The surface this nanobody covers on its target, an expansin from rosid plants, is a stretch of beta strands and adjoining loops where aromatic and aliphatic side chains lie among polar ones.

Target sequence: MFTTIAIYRAGIVPVQYRRVPCRKSGGVKFQLSGNPYFLIVLIYNVADAGDILRVLVKGSKTDWAPMTHNWGQNWHTGLKLVGQDLSFWVTTSDRKAVKFLSIVPSYWQFGQTYQGSINF

Starting nanobody: EVQLVESGGGLVQAGGSLRLSCAASGFTAPDLASGWYRQAPGKQRVVVASIFHDGSTIYPDSVKGRFTISRDNAKNTVYLQMNSLKPEDTAVYYCAKITVSGLRFWFHWGQGTQVTVSS

A model of the two together, with the target as the first chain:
Amino acid sequence: MFTTIAIYRAGIVPVQYRRVPCRKSGGVKFQLSGNPYFLIVLIYNVADAGDILRVLVKGSKTDWAPMTHNWGQNWHTGLKLVGQDLSFWVTTSDRKAVKFLSIVPSYWQFGQTYQGSINF
Amino acid sequence: EVQLVESGGGLVQAGGSLRLSCAASGFTAPDLASGWYRQAPGKQRVVVASIFHDGSTIYPDSVKGRFTISRDNAKNTVYLQMNSLKPEDTAVYYCAKITVSGLRFWFHWGQGTQVTVSS
């Protein structure tokens, strides 16, 4: 509850927040954390498609690699991905799968949130 | 208030062992990862071990096979067993924890404990 409120209050984000004001709340969001030796991604703003069952990550210099489920909606990998653009391939329990290609630019930093154009 | 307190550092001869402890208190949010980092004089702080919520672990090559991170959830304590210590392991060792509260993650640090490995 309040975490959603806190982000909402912190972010009158002119462009991203208004991009889909009259429909669904936009595409799936990916918040990045960790250090140069691992990546943790929080995957949220997922439409009613059930739980996330599988996440693969791809850097611009890697093939698709599975991420390990952490806690809640967080997934992690021990791949060193700093400096690479990132793609995610997400599968939900209702058998939908979406590739979010190159939604994270190579200059990304930990703490930043990126949003795809698609949702489930 | 959240707090991480490291202990177990000290002076040890090369080839020796130390066990560091990190006691956590005041945390109510789930942790995504706990870990040990070290900083030698004039260098950047770098990770030497991580343990994730599911218990899986990651080590950089420089310490793999010598260092082992473990966790005792009942005591809210994370450990670093350091074996076959080398002078280049000399550093201040910091415990760290990554937590999530809603849609924000937080990096929490202890105060550090000095480890000195003499030749």

Residues are numbered sequentially along each chain, not by an antibody scheme. At the start, the binder's CDR1 loop lies around target N70 and W71, CDR2 covers target F38 and H76, and CDR3 reaches target Q31, S33 and Y44. Every structure described here, like every gain, loss or tie, is a computed estimate rather than a measurement. Each variant is made from the running best and compared with it.

## Variant 1: F107I

Q: What happens when F107I trades a CDR3 ring for a branched side chain?

A: The change is predicted to be strongly deleterious. Binder F107 only grazes target G34, yet with isoleucine the nanobody cannot be placed reliably. So faint a contact does not explain the loss.

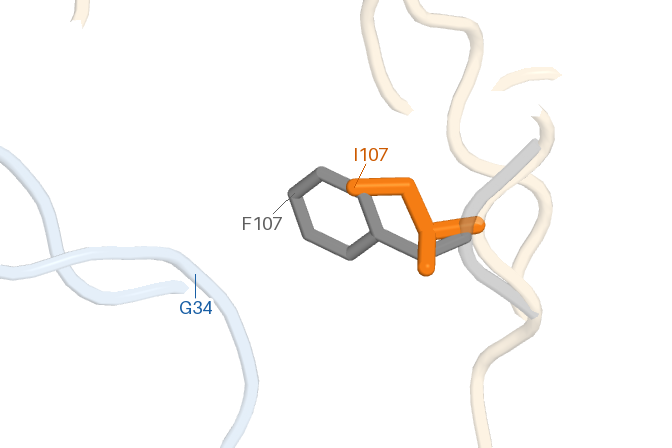
F107I is overlaid on the earlier pose near target G34, with the old side chain gray, the new one orange and the target blue. These views use one predicted model apiece and draw its polar contacts as dashes; only those that persist from model to model count as bonds in the text.

## Variant 2: F107N

Q: How does a polar residue, F107N, fare at the same position?

A: It ranks better and becomes the running best. N107 has no consistent target partner, while binder I58 gains contact with target F38. Any benefit is probably indirect and, given F107I, involves more than removing the ring.

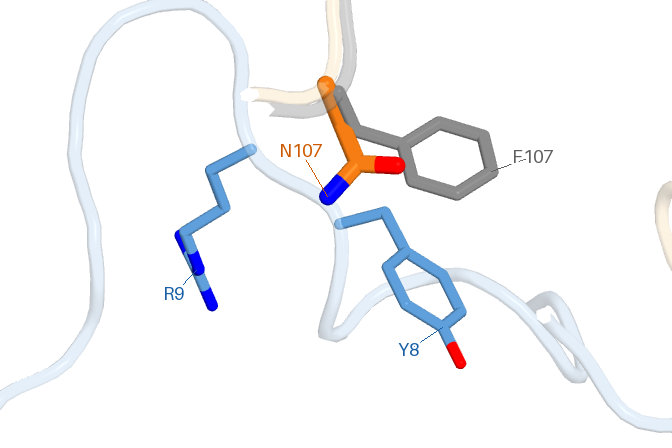
F107N is shown near target Y8 and R9, with the old binder overlaid on the new pose.

## Variant 3: H53R

Q: What does the longer, positively charged side chain of H53R do in CDR2?

A: It is predicted to boost binding and is carried forward. H53 rests against target W71, whereas R53 reaches both N70 and W71. The pose also shifts: binder V47 meets target N35, binder S50 hydrogen-bonds to it, and binder P60 meets target Y37, while binder S56 loses its hydrogen bond to target H76. The gain may reflect both arginine's reach and this reseating.

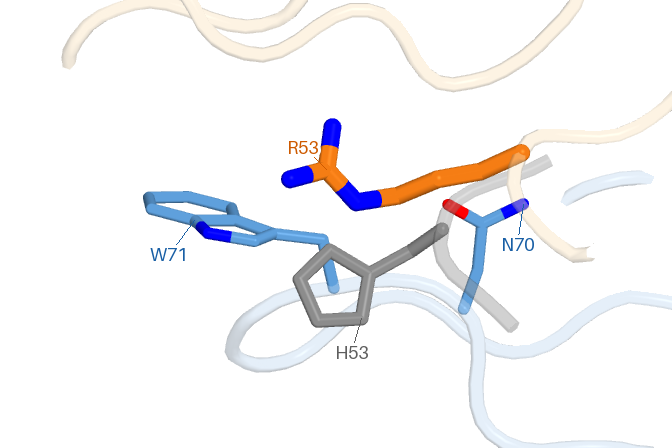
H53R is shown with target N70 and W71.

## Variant 4: P30L

Q: How does P30L in CDR1 compare?

A: It ranks far worse. Either residue lies against target W71, but binder R53 loses contact with target N70. Proline restricts the backbone, so it may hold a loop shape that leucine cannot.

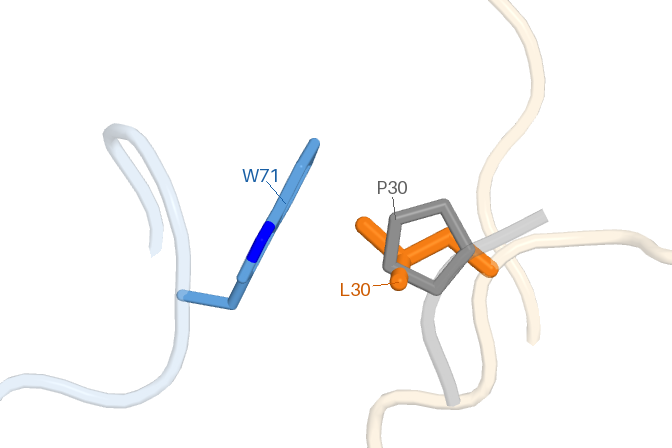
P30L is shown beside target W71.

## Variant 5: F52Y

Q: What follows from adding a hydroxyl in CDR2 with F52Y?

A: It is predicted to impair binding severely. F52 sits against target F38 and H76, while the tyrosine variant has no dependable modelled placement. The site may lack room or a hydrogen-bond partner for the hydroxyl.

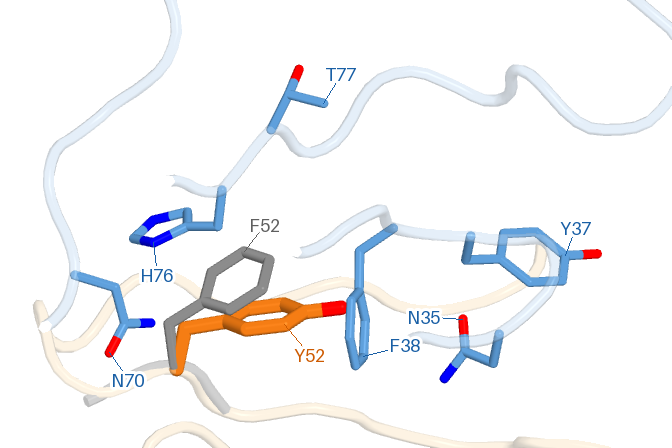
F52Y is overlaid on the earlier pose among target residues including F38 and H76.

## Variant 6: D31I

Q: What if D31I makes an acidic CDR1 residue hydrophobic?

A: The change is predicted to be beneficial and joins F107N and H53R in the running best. D31 only brushes target N70, and I31 makes no lasting contact. Removing the charge or altering the loop's shape might help, but the contacts leave the reason open.

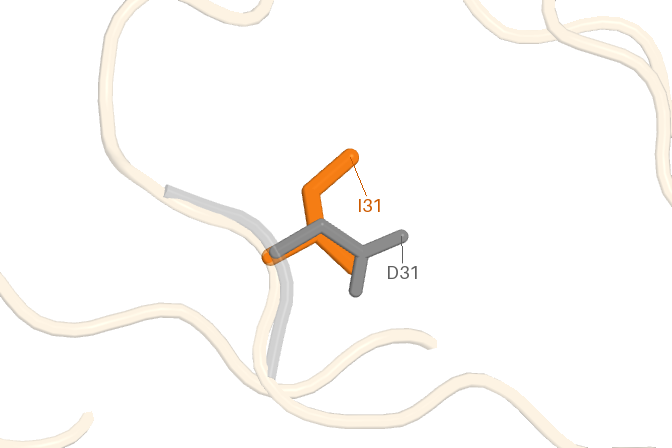
D31I is shown with no target residue close enough to draw.

## Variant 7: F52I

Q: How does an aliphatic side chain, F52I, do in CDR2?

A: It is predicted to be neutral, so F52 stays. Isoleucine keeps the contacts with target F38 and H76. Binder D54 gains a hydrogen bond to target H76, and binder I58 moves from target G78 to F38. With these adjustments, nonpolar bulk seems sufficient without a ring.

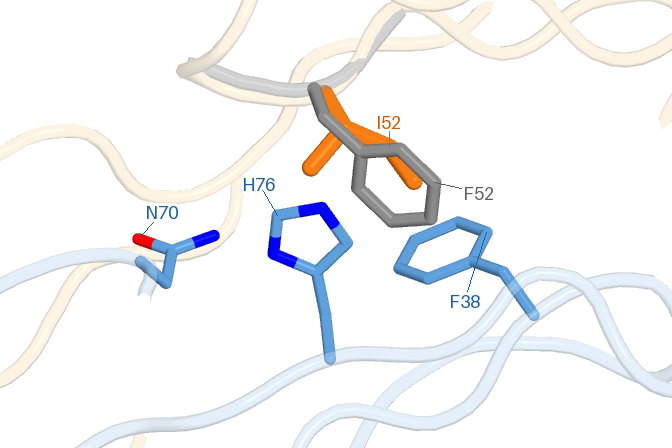
F52I is shown with target F38, N70 and H76, the old binder overlaid on the new pose.

## Variant 8: R104N

Q: What is the effect of shortening and neutralizing a CDR3 side chain with R104N?

A: It is predicted to be very harmful. R104 skims target Q31 and L42, and N104 skims only Q31. These marginal contacts do not account for so large a drop, though arginine's charge or its influence on the loop might.

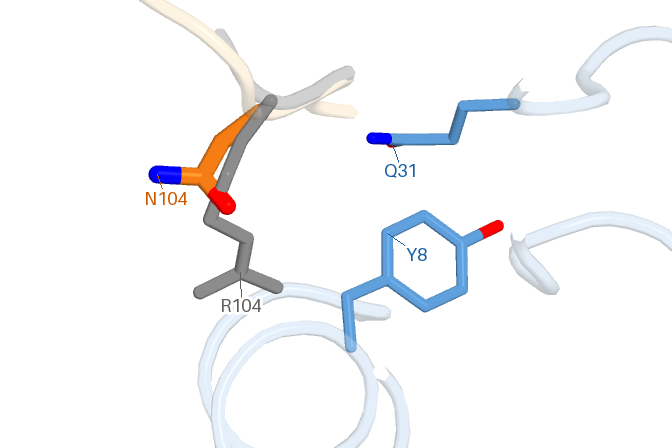
R104N is shown with target Y8 and Q31, the old binder overlaid on the new pose.

## Variant 9: F52T

Q: Where does F52T, with its small polar side chain, rank?

A: It ranks far worse. T52 still touches target F38 and H76, but binder S50 and I98 both lose F38, and new contacts from binder I58 and F105 evidently do not compensate. Together, the tyrosine, isoleucine and threonine variants suggest that this position needs a sizeable, fully nonpolar side chain.

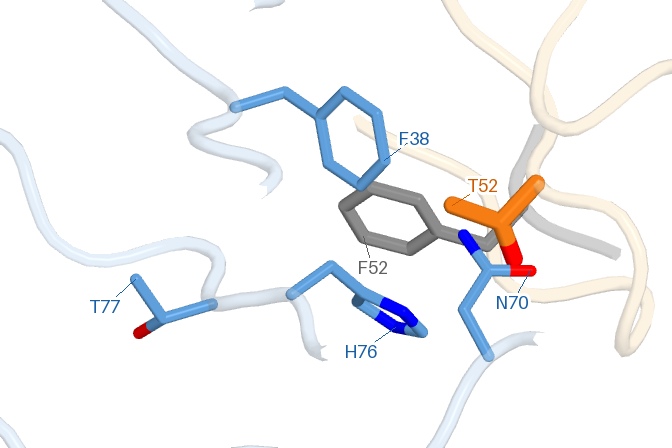
F52T is shown with target F38, N70, H76 and T77.

## Variant 10: I58M

Q: What happens when I58M puts a flexible, unbranched side chain in CDR2?

A: This is predicted to diminish binding. Both residues lie against target G78, so the contacts offer no explanation. The stiffer isoleucine may simply cost less to hold in place.

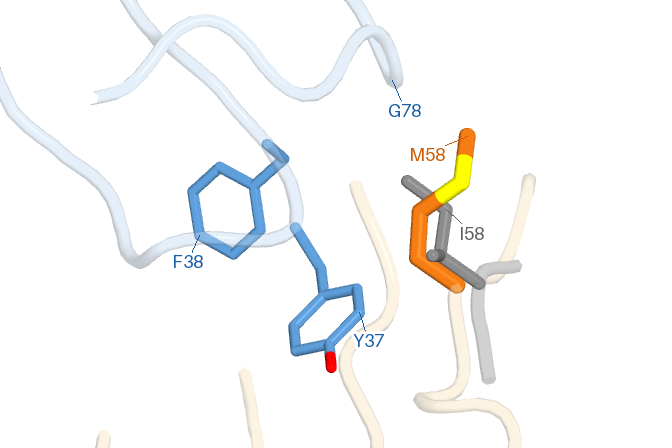
I58M is shown with target Y37, F38 and G78.

## Variant 11: I98V

Q: How does trimming one carbon from CDR3 with I98V play out?

A: The variant ranks worse. I98 presses against target F38, whereas V98 loses that contact and only grazes target S33. Valine appears too short to reach the ring.

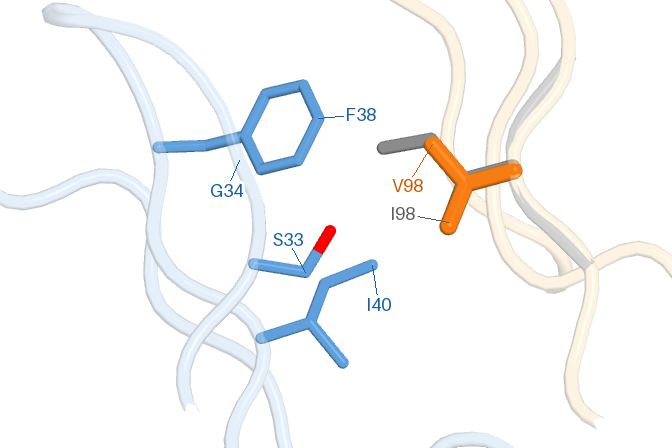
I98V is shown with target S33, G34, F38 and I40.

## Variant 12: F105Y

Q: What does a hydroxyl added by F105Y do in CDR3?

A: It is predicted to be deleterious. Both rings cover target Q31, L32, S33, I40 and L42. Tyrosine adds hydrogen bonds to target N74 and the backbone of target L42, but the backbone hydrogen bond to Q31 disappears. The new bonds may not repay that loss and the cost of taking a hydroxyl out of water.

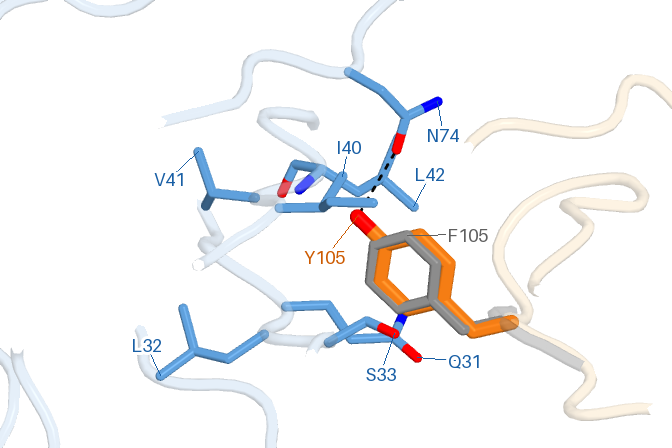
F105Y is shown among target residues including Q31, I40, L42 and N74.

## Variant 13: L32N

Q: What if L32N gives CDR1 a polar residue of similar size?

A: Binding is predicted to diminish sharply. Binder L32 nestles against target I40, N70 and N74 and makes a backbone hydrogen bond to N70. With asparagine, no trustworthy arrangement of the complex emerges, suggesting that leucine is a hydrophobic anchor.

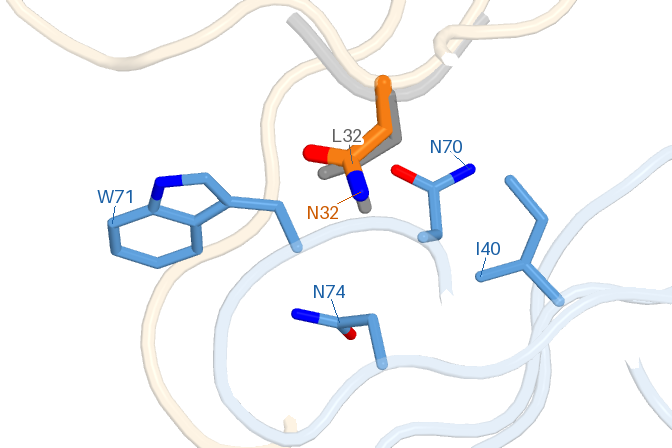
L32N is overlaid on the earlier pose with target I40, N70, W71 and N74.

## Variant 14: L103F

Q: How does an aromatic ring, L103F, fare in CDR3?

A: It is predicted to be harmless but no improvement, so L103 stays. Phenylalanine keeps the backbone hydrogen bond to target Q31 and the contact with target Y44, but loses target L42. A backbone bond can survive a side-chain swap, which may explain the tolerance.

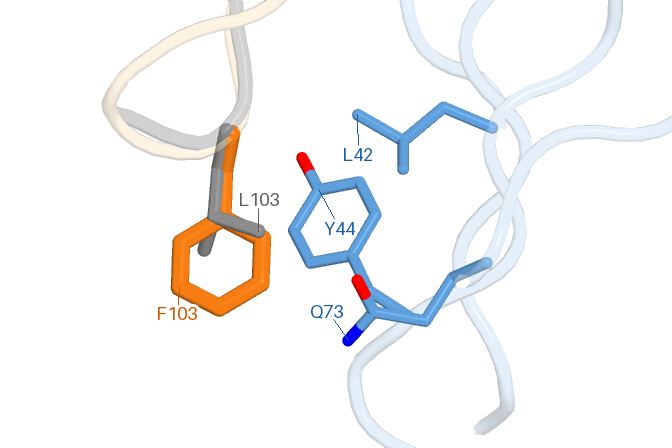
L103F is shown with target L42, Y44 and Q73.

## Variant 15: A33W

Q: What comes of enlarging a CDR1 residue with A33W?

A: The variant ranks far worse. In the running best, A33 tucks its methyl group against target F38; with tryptophan, the binder's placement becomes uncertain. There is probably too little room for the double ring.

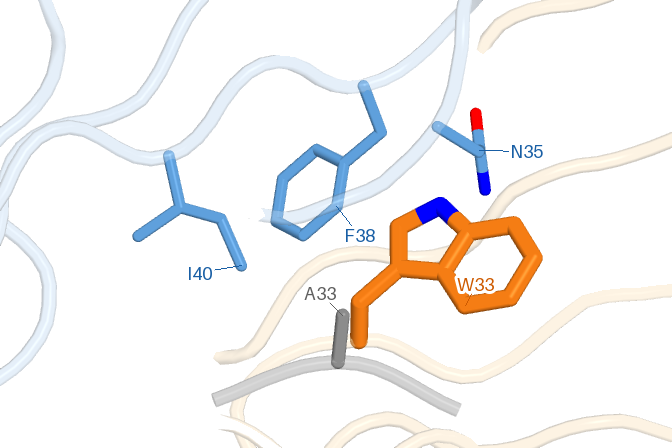
A33W is shown with target N35, F38 and I40.

## Variant 16: V100S

Q: What is the effect of a small polar residue, V100S, in CDR3?

A: It is predicted to impair binding. V100 leans on target W71, while S100 gives that up for a hydrogen bond to target N74. Nonpolar contact with the tryptophan seems to be worth more.

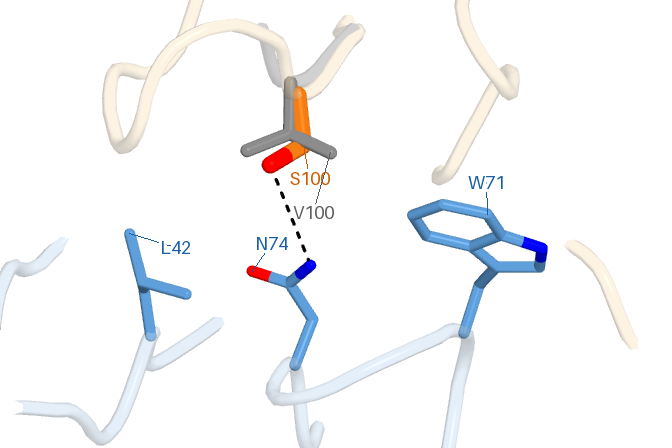
V100S is shown with target L42, W71 and N74.

## The overall best

The best design carries D31I, H53R and F107N. It ranks far better than the start, and its interface is predicted with confidence.

Its sequence: EVQLVESGGGLVQAGGSLRLSCAASGFTAPILASGWYRQAPGKQRVVVASIFRDGSTIYPDSVKGRFTISRDNAKNTVYLQMNSLKPEDTAVYYCAKITVSGLRFWNHWGQGTQVTVSS

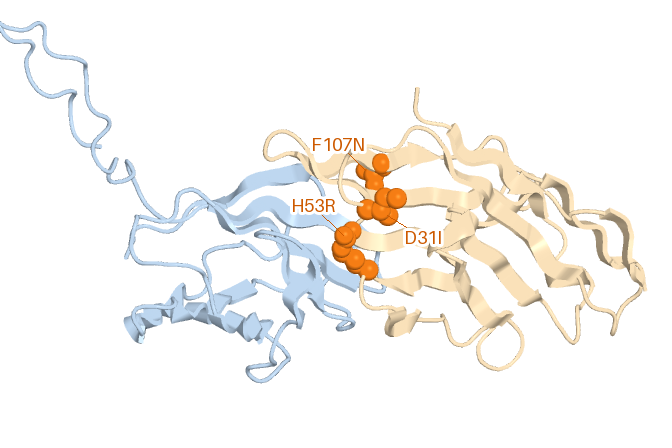
The whole complex shows the target in pale blue and the binder in pale orange, with the side chains changed by D31I, H53R and F107N as orange spheres.

## What this target wants

The predictions favor closely fitted nonpolar side chains around the target's aromatic residues. Target F38 is best served by a small residue at binder 33, isoleucine at 98, and phenylalanine or isoleucine at 52. Target W71 takes binder P30, V100 and the long R53, while binder L32 anchors beside target I40 and N70.

In CDR3, binder F105 and a leucine or phenylalanine at 103 cover the strands and make backbone hydrogen bonds to target Q31. Binder Y37 and S50 supply hydrogen bonds to target N35, although neither is varied here. The predictions also favor binder I58 against target G78, and binder I31, R104 and N107 despite their scant contact.

They argue against polar groups at binder 32, 52, 100 and 105, even where new hydrogen bonds form, and against great bulk at 33, a shorter side chain at 98 or leucine in place of P30.